Scientist: The target is putative cytochrome oxidase complex assembly protein 1 from Pulicidae: MLRYISTKTLIKTAGYGALVVIGTGMYMKSLVVQRIKDAEFYRTAFKTLRGHPGAVHFLGEPIKDGGFKYSDTEKNNCTDTEAHYAVKVKGPNDKGVMFFWAEKLETEWKINRLELELNSRPGERLKIVGQPKNSQEKAVY

The starting nanobody, numbered sequentially along its chain, is: QVQLVETGGGLVQPGGSLRLSCTASGFTSSDIYLTWYRQAPGKQRELVAVISSKTGKANYTDSVRGRFTISRDNTKNMVYLQMNSLKPEDTAVYYCNVFPSDSWGQGTQVTVSS

Co-folded model of the target and the binder:
């Protein structure tokens, strides 16, 4: 007796199922991104940026977190001992990208490199933290 | 090429004043930012002050705010750092720089001692 399921009912069911899958995926991504933003290295990077008179000069205050592209794993990645991110930042005066590199030394995360590139000046970076290691190759994101 | 020459350093007693000067040339843009850095023995180079050449707006690190004044003379391609109420912890080699340049001059020594 289940001869007819209308085309409209099938389309609605398929559309509803697709929305649930998309919504679940977006929720899971948001949980992972939030965990990264809560990490010590990430908070320390923003504290360093917001305390720098040059960054404050160029961006203005307050400096807001504009997020990072989670899917870009070359620019945005972390391991147990190393992290590097390219984070969009925004202030009243300008927008830019904060690039930072961190490593875990013993029990603490330390920022070993932090740079700001303004959207208005592509390719020009304000070096805020720079501690090159002896003969170590530079980390290229 | 950006060329930077710092002058005006010297020995001064605590509470004294100095005025540092920097001739900055060779940059290709009029929308640049002039900076003073300092490096004490055994410490990393730190930004002290920044000024926009276009607007004249300035920002300072907390340890010098209210004591140091950065200024620019666009007609002479000069940048200045007026340092007042000097303290022994201000002892360092002072460098000017031009953002977005990575070029550095030789610096000028400032020594504050009794």
């Amino acid at each position: 007796m289940l001869r007819y399921i209308s085309t409209k009912t099938l389309i609605k069911t398929a559309g509803y199922g697709a929305l649930v899958v998309i919504g679940t995926g977006m929720y899971m991504k948001s949980l992972v991104v939030q965990r990264i933003k809560d990490a010590e290295f990430y908070r320390t990077a923003f504290k360093t940026l917001r305390g720098h008179p040059g960054a404050v000069h160029f961006l203005g205050e307050p400096i807001k977190d504009g997020g990072f592209k989670y899917s870009d794993t070359e620019k945005n990645n972390c391991t147990d001992t190393e992290a590097h991110y390219a984070v969009k930042v925004k202030g009243p005066n300008d927008k830019g990208v904060m690039f930072f590199w961190a490593e875990k030394l013993e029990t603490e995360w330390k920022i070993n490199r932090l740079e700001l590139e303004l959207n208005s000046r592509p390719g020009e970076r304000l070096k805020i933290v720079g501690q090159p290691k002896n003969s170590q190759e530079k980390a290229v994101y | 090429q950006v060329q930077l020459v710092e002058t005006g350093g010297g020995l001064v007693q605590p509470g004294g004043s100095l005025r540092l000067s920097c001739t900055a040339s060779g940059f290709t843009s009029s929308d640049i930012y002039l900076t003073w850095y300092r490096q004490a023995p055994g410490k990393q180079r730190e930004l002290v002050a920044v000024i926009s050449s276009k607007t004249g707006k300035a920002n300072y690190t907390d340890s010098v705010r209210g004591r140091f004044t950065i200024s620019r003379d666009n007609t002479k391609n000069m940048v200045y750092l007026q340092m007042n109420s000097l303290k022994p912890e201000d002892t360092a080699v002072y460098y000017c720089n031009v953002f977005p340049s990575d070029s550095w001059g030789q610096g000028t020594q400032v020594t504050v001692s009794s």

Colleague: All structures and outcomes here are computed predictions, with no experimental check.

Scientist: What does S52G, in the binder's CDR2, do?

Colleague: It ranks better and becomes the parent. Serine and glycine both only graze target His57, so local contacts don't explain the gain. Elsewhere, binder Gln44 gains a hydrogen bond to the backbone of target Gly130, and binder Asn59 settles against target Pro53.

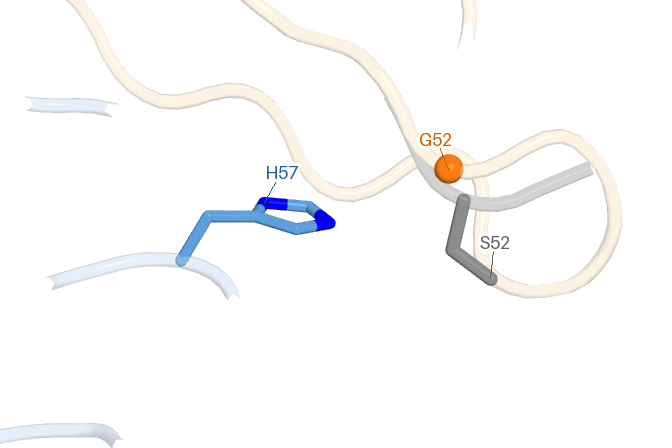
S52G beside target His57, with the old side chain gray, the new one orange and target residues blue. The close-ups each come from a single predicted structure, whose polar contacts are dashed; only those that persist from model to model count as bonds in the text.

Scientist: And D102E, in CDR3?

Colleague: The ranking is about the same, so the parent stays. Its Asp102 hardly reaches target Lys127, while the longer glutamate forms a salt bridge, with no evident benefit.

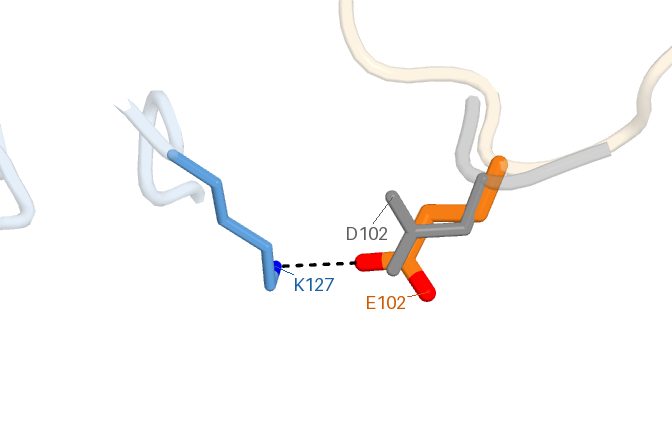
D102E with target Lys127.

Scientist: How does D31W fare in CDR1?

Colleague: Far worse. Binder Asp31 makes a salt bridge and a backbone hydrogen bond with target Arg121, but with tryptophan there is no reliable placement of the binder. The bulky ring may not fit this polar spot.

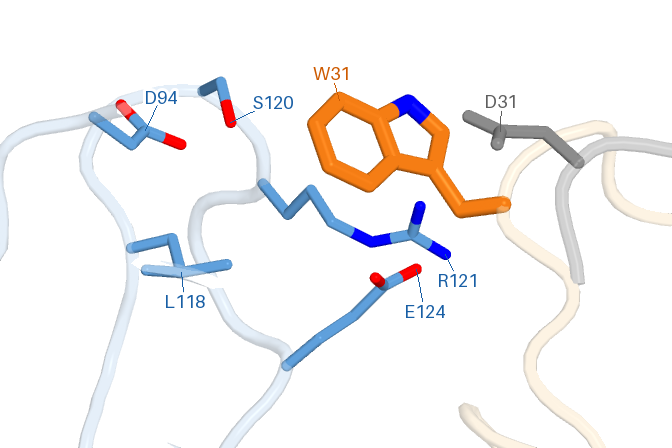
D31W overlaid on the parent's pose, near target Leu118, Arg121 and Glu124.

Scientist: What about D31N/I32V?

Colleague: That candidate ranks level with the parent and isn't kept. Asn31 loses the salt bridge but retains the backbone bond to target Arg121, suggesting the charge is dispensable. Neither residue at binder position 32 makes lasting contact.

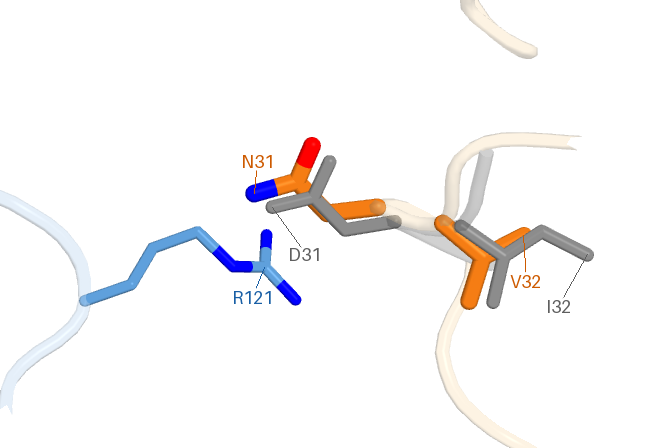
D31N/I32V with target Arg121.

Scientist: And K57V/P100K, spanning CDR2 and CDR3?

Colleague: It ranks far lower. In the parent, Lys57 brushes target His57 and Asn93, and Pro100 rests on target Glu124. The candidate has no dependable pose, and either substitution could be responsible.

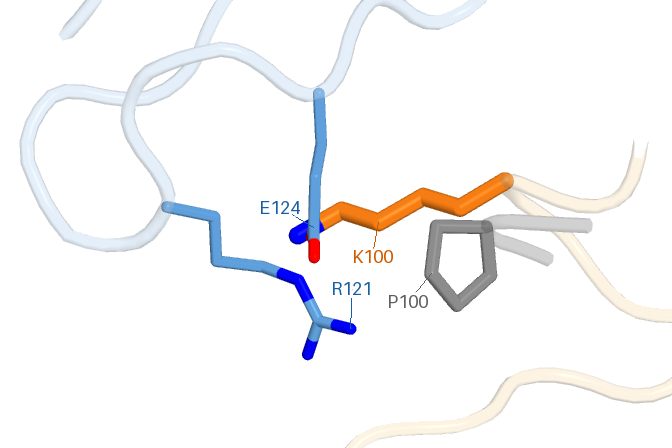
P100K overlaid on the parent's pose, with target Arg121 and Glu124.

Scientist: What happens with I32V/Y33H in CDR1?

Colleague: This pair is expected to enhance affinity greatly, and it becomes the parent. Binder Tyr33 lies against target His57 and Phe58. Histidine preserves that packing and adds hydrogen bonds to target His57 and Arg121, as its smaller ring has nitrogens that can donate or accept them. Val32 still makes no lasting contact, so His33 is the likelier cause, though it isn't tested alone.

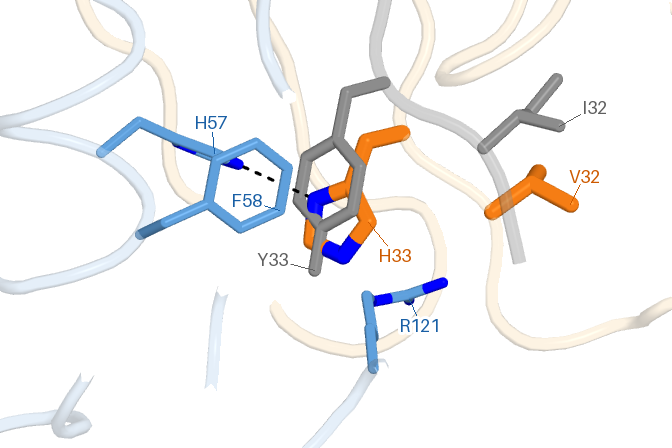
I32V/Y33H with target His57, Phe58 and Arg121.

Scientist: What does P100K do by itself?

Colleague: It ranks far worse. Like proline, lysine lies against target Glu124, and it forms no salt bridge despite the opposite charges. The pose shifts, and binder Phe99 loses contact with target Glu124 and Arg125. Proline's rigidity may be what holds its neighbor in place.

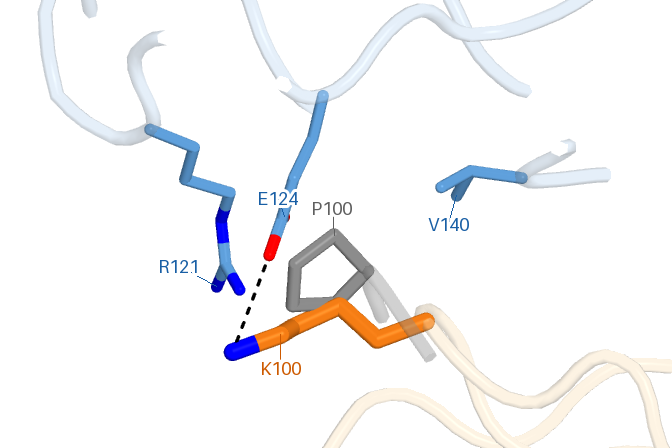
P100K with target Arg121, Glu124 and Val140.

Scientist: How about V50T/N59Y in CDR2?

Colleague: A large drop in rank. The parent's Val50 sits against target His57, while its Asn59 hydrogen-bonds to that histidine and also touches target Pro53. The candidate's placement is uncertain. Threonine makes a nonpolar contact more polar and tyrosine replaces a compact amide with a large ring, so either might disturb the fit.

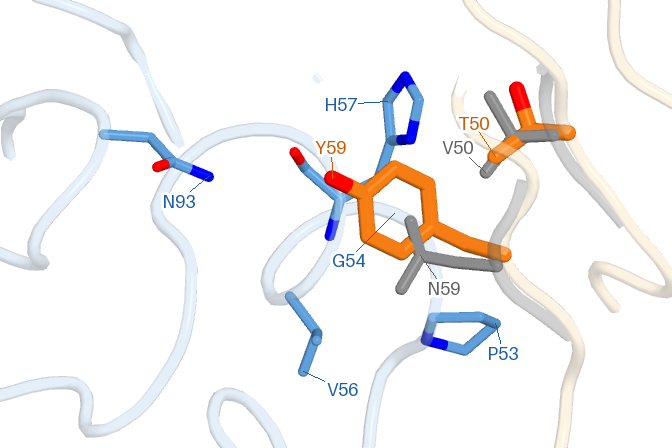
V50T/N59Y overlaid on the parent's pose, near target Pro53, His57 and Asn93.

Scientist: And G52K/N59V?

Colleague: That also ranks far lower, and no trustworthy pose emerges. Binder Gly52 only skims target His57, whereas valine at 59 cannot supply asparagine's side-chain hydrogen bond to it. That loss is a plausible cause, but the lysine could contribute.

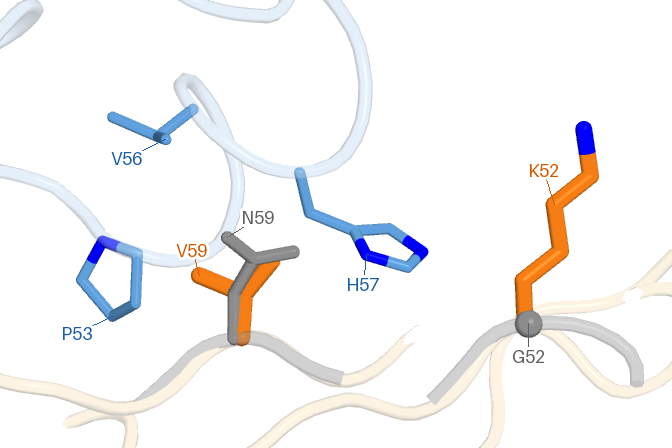
G52K/N59V overlaid on the parent's pose, with target Pro53, Val56 and His57.

Scientist: Where does D31Y/K57I land?

Colleague: It ranks lower than the parent. Tyr31 retains the backbone bond to target Arg121. Ile57 grazes target His57 as lysine does, and loses only a faint touch on target Asn93. Such small differences don't explain the decline or single out either substitution.

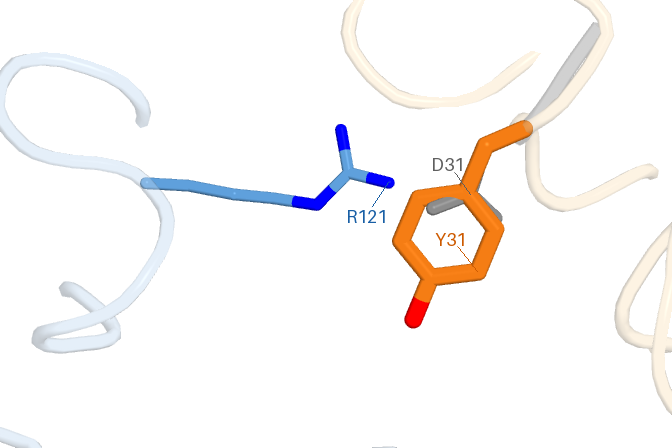
D31Y with target Arg121.

Scientist: What about V50I/I51V in CDR2?

Colleague: It ranks higher and is the new parent. Val50 contacts only target His57, but isoleucine, one carbon larger, also reaches target Phe58, a suitable partner for a nonpolar side chain. Binder position 51 just brushes target His57 either way. That points to Ile50, though the pair can't prove it.

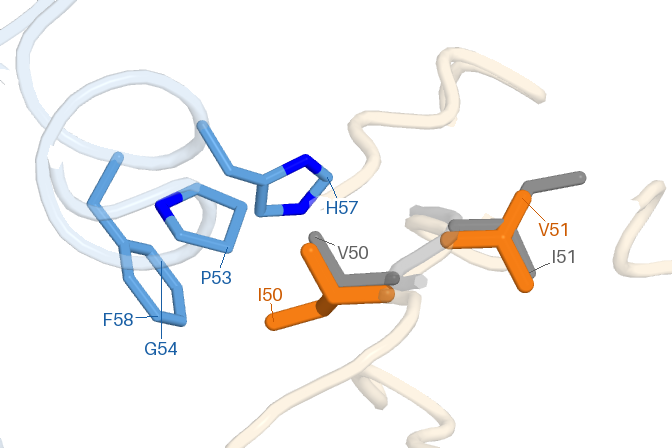
V50I/I51V with target Pro53, Gly54, His57 and Phe58.

Scientist: And G52R?

Colleague: The rank is essentially unchanged, so glycine stays. Arginine likewise makes only glancing contact with target His57, while binder Asp31 loses its backbone bond to target Arg121. Position 52 apparently has room for a long, charged side chain.

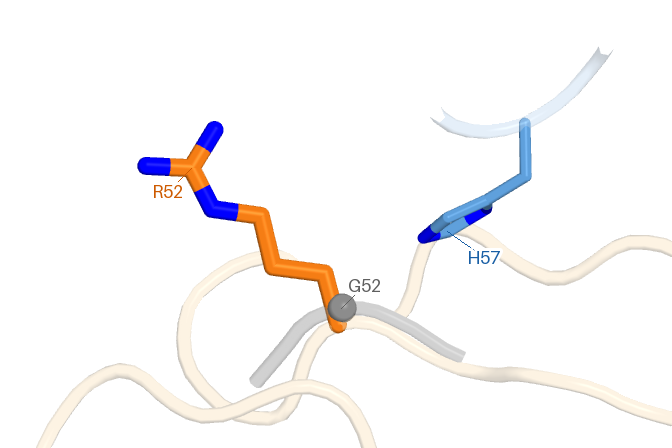
G52R with target His57.

Scientist: What does K57L/F99L do?

Colleague: It is expected to reduce affinity sharply. Binder position 57 remains marginal, but Phe99 in CDR3 spans target Phe58, Glu124, Arg125 and Leu126, and leucine retains only Phe58 of those. Leu99 meets target Val140 and Tyr141 instead, and binder Tyr37 and Trp104 also pick up Tyr141. Binder Asp102 loses the salt bridge it makes to target Lys127 in this parent. The new contacts don't seem to compensate.

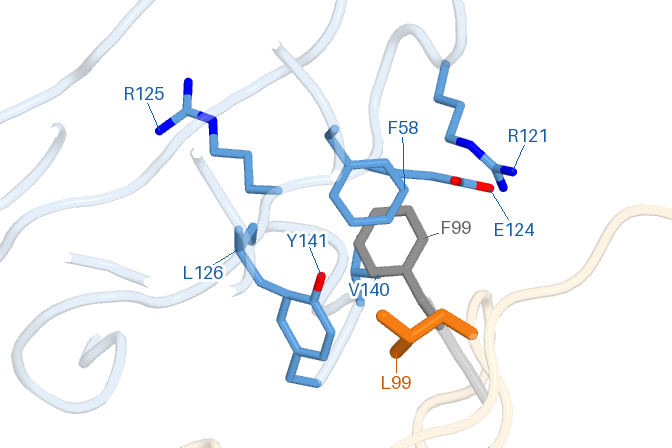
F99L with target Phe58, Glu124, Arg125, Leu126, Val140 and Tyr141.

Scientist: How does F99P compare?

Colleague: It ranks far below the parent. Proline makes no sustained contact with the target, presumably because it is too short to reach the surface that phenylalanine covers.

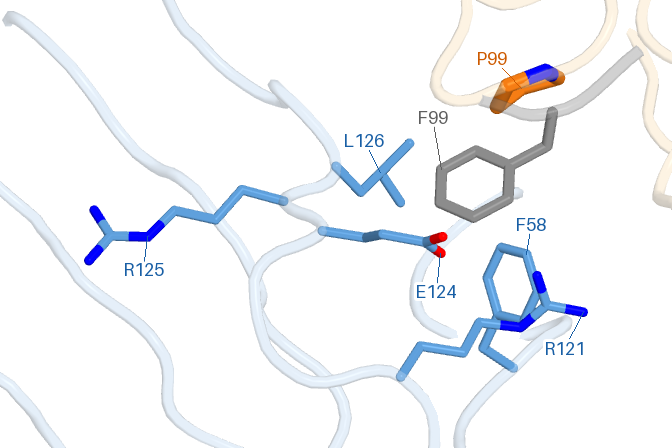
F99P with target Phe58, Arg121, Glu124, Arg125 and Leu126.

Scientist: And H33T/N59K?

Colleague: Far worse, with no convincing pose. The parent's His33 and Asn59 both hydrogen-bond to target His57, and His33 also engages target Phe58 and Arg121. Threonine lacks the ring and lysine cannot accept a hydrogen bond, so the network probably unravels, though their shares can't be separated.

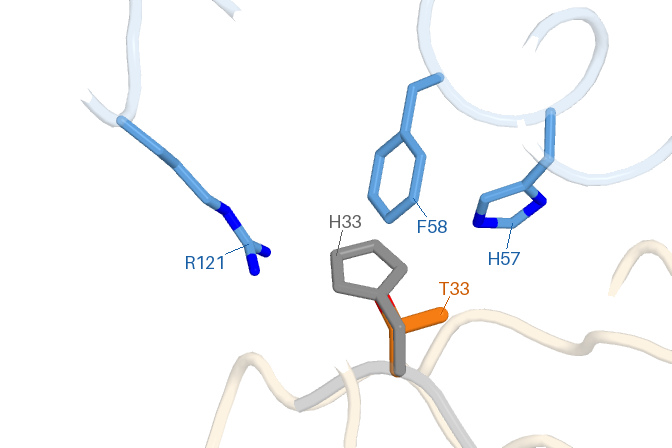
H33T overlaid on the parent's pose, with target His57, Phe58 and Arg121.

Scientist: What about F99L alone?

Colleague: On its own it ranks far lower. Leucine holds on to target Phe58 but loses Glu124, Arg125 and Leu126, while binder Gln44 gains contact with target Gln131. Being hydrophobic appears insufficient here; the broad, flat ring probably matters.

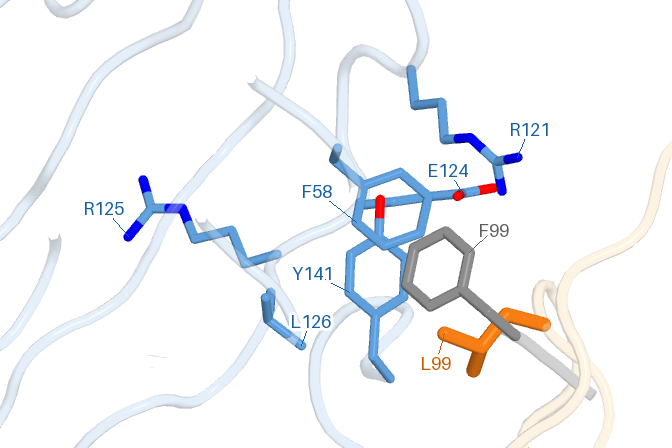
F99L with target Phe58, Glu124, Arg125, Leu126 and Tyr141.

Scientist: And I50V, leaving Val51 in place?

Colleague: That ranks worse. Valine still touches target His57 but no longer reaches Phe58, and the pose shifts. This isolates position 50 and supports the value of isoleucine's extra carbon.

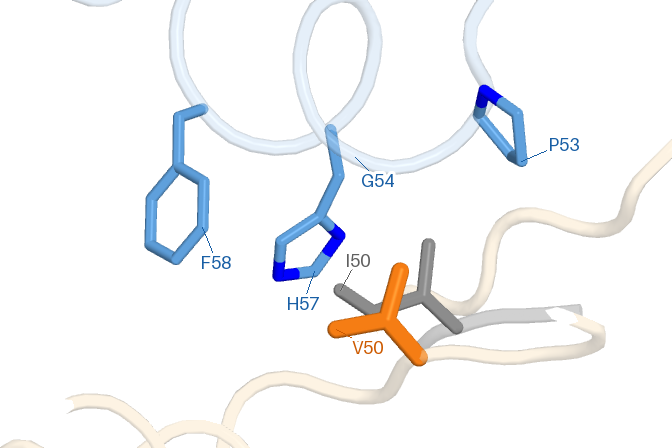
I50V with target Pro53, Gly54, His57 and Phe58.

Scientist: Which design is best overall?

Colleague: The current parent, carrying I32V/Y33H/V50I/I51V/S52G. It ranks far above the start and has a confidently predicted interface. Its sequence is: QVQLVETGGGLVQPGGSLRLSCTASGFTSSDVHLTWYRQAPGKQRELVAIVGSKTGKANYTDSVRGRFTISRDNTKNMVYLQMNSLKPEDTAVYYCNVFPSDSWGQGTQVTVSS

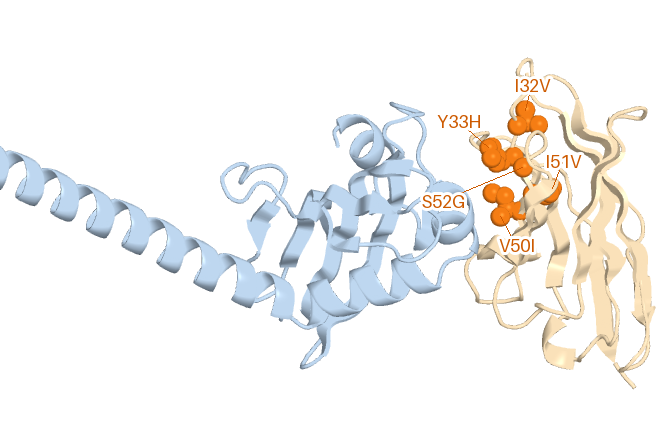
The final complex, with the target pale blue, the binder pale orange and side chains that differ from the start as orange spheres.

Scientist: So what does this target want from a binder?

Colleague: The predictions favor a close fit around the target's helical His57 and Phe58. On the binder, that means histidine at 33 to combine ring packing with hydrogen bonds to target His57 and Arg121, isoleucine at 50 to reach Phe58, and probably a compact hydrogen-bonding asparagine at 59. CDR3 does best with aromatic Phe99 across target Phe58 and Glu124 to Leu126, next to rigid Pro100.

Around that core, binder framework residues Leu47 and Thr61 meet target Pro53, and Gln44 bonds to the backbone of target Gly130. Binder position 52 accepts glycine or arginine, 102 takes either acid opposite target Lys127, and 31 seems not to need its charge.

The predictions argue against tryptophan at 31, lysine at 100, and smaller side chains at 50 or 99. Replacing Asn59 or Lys57 also looks risky, although that evidence comes only from paired substitutions.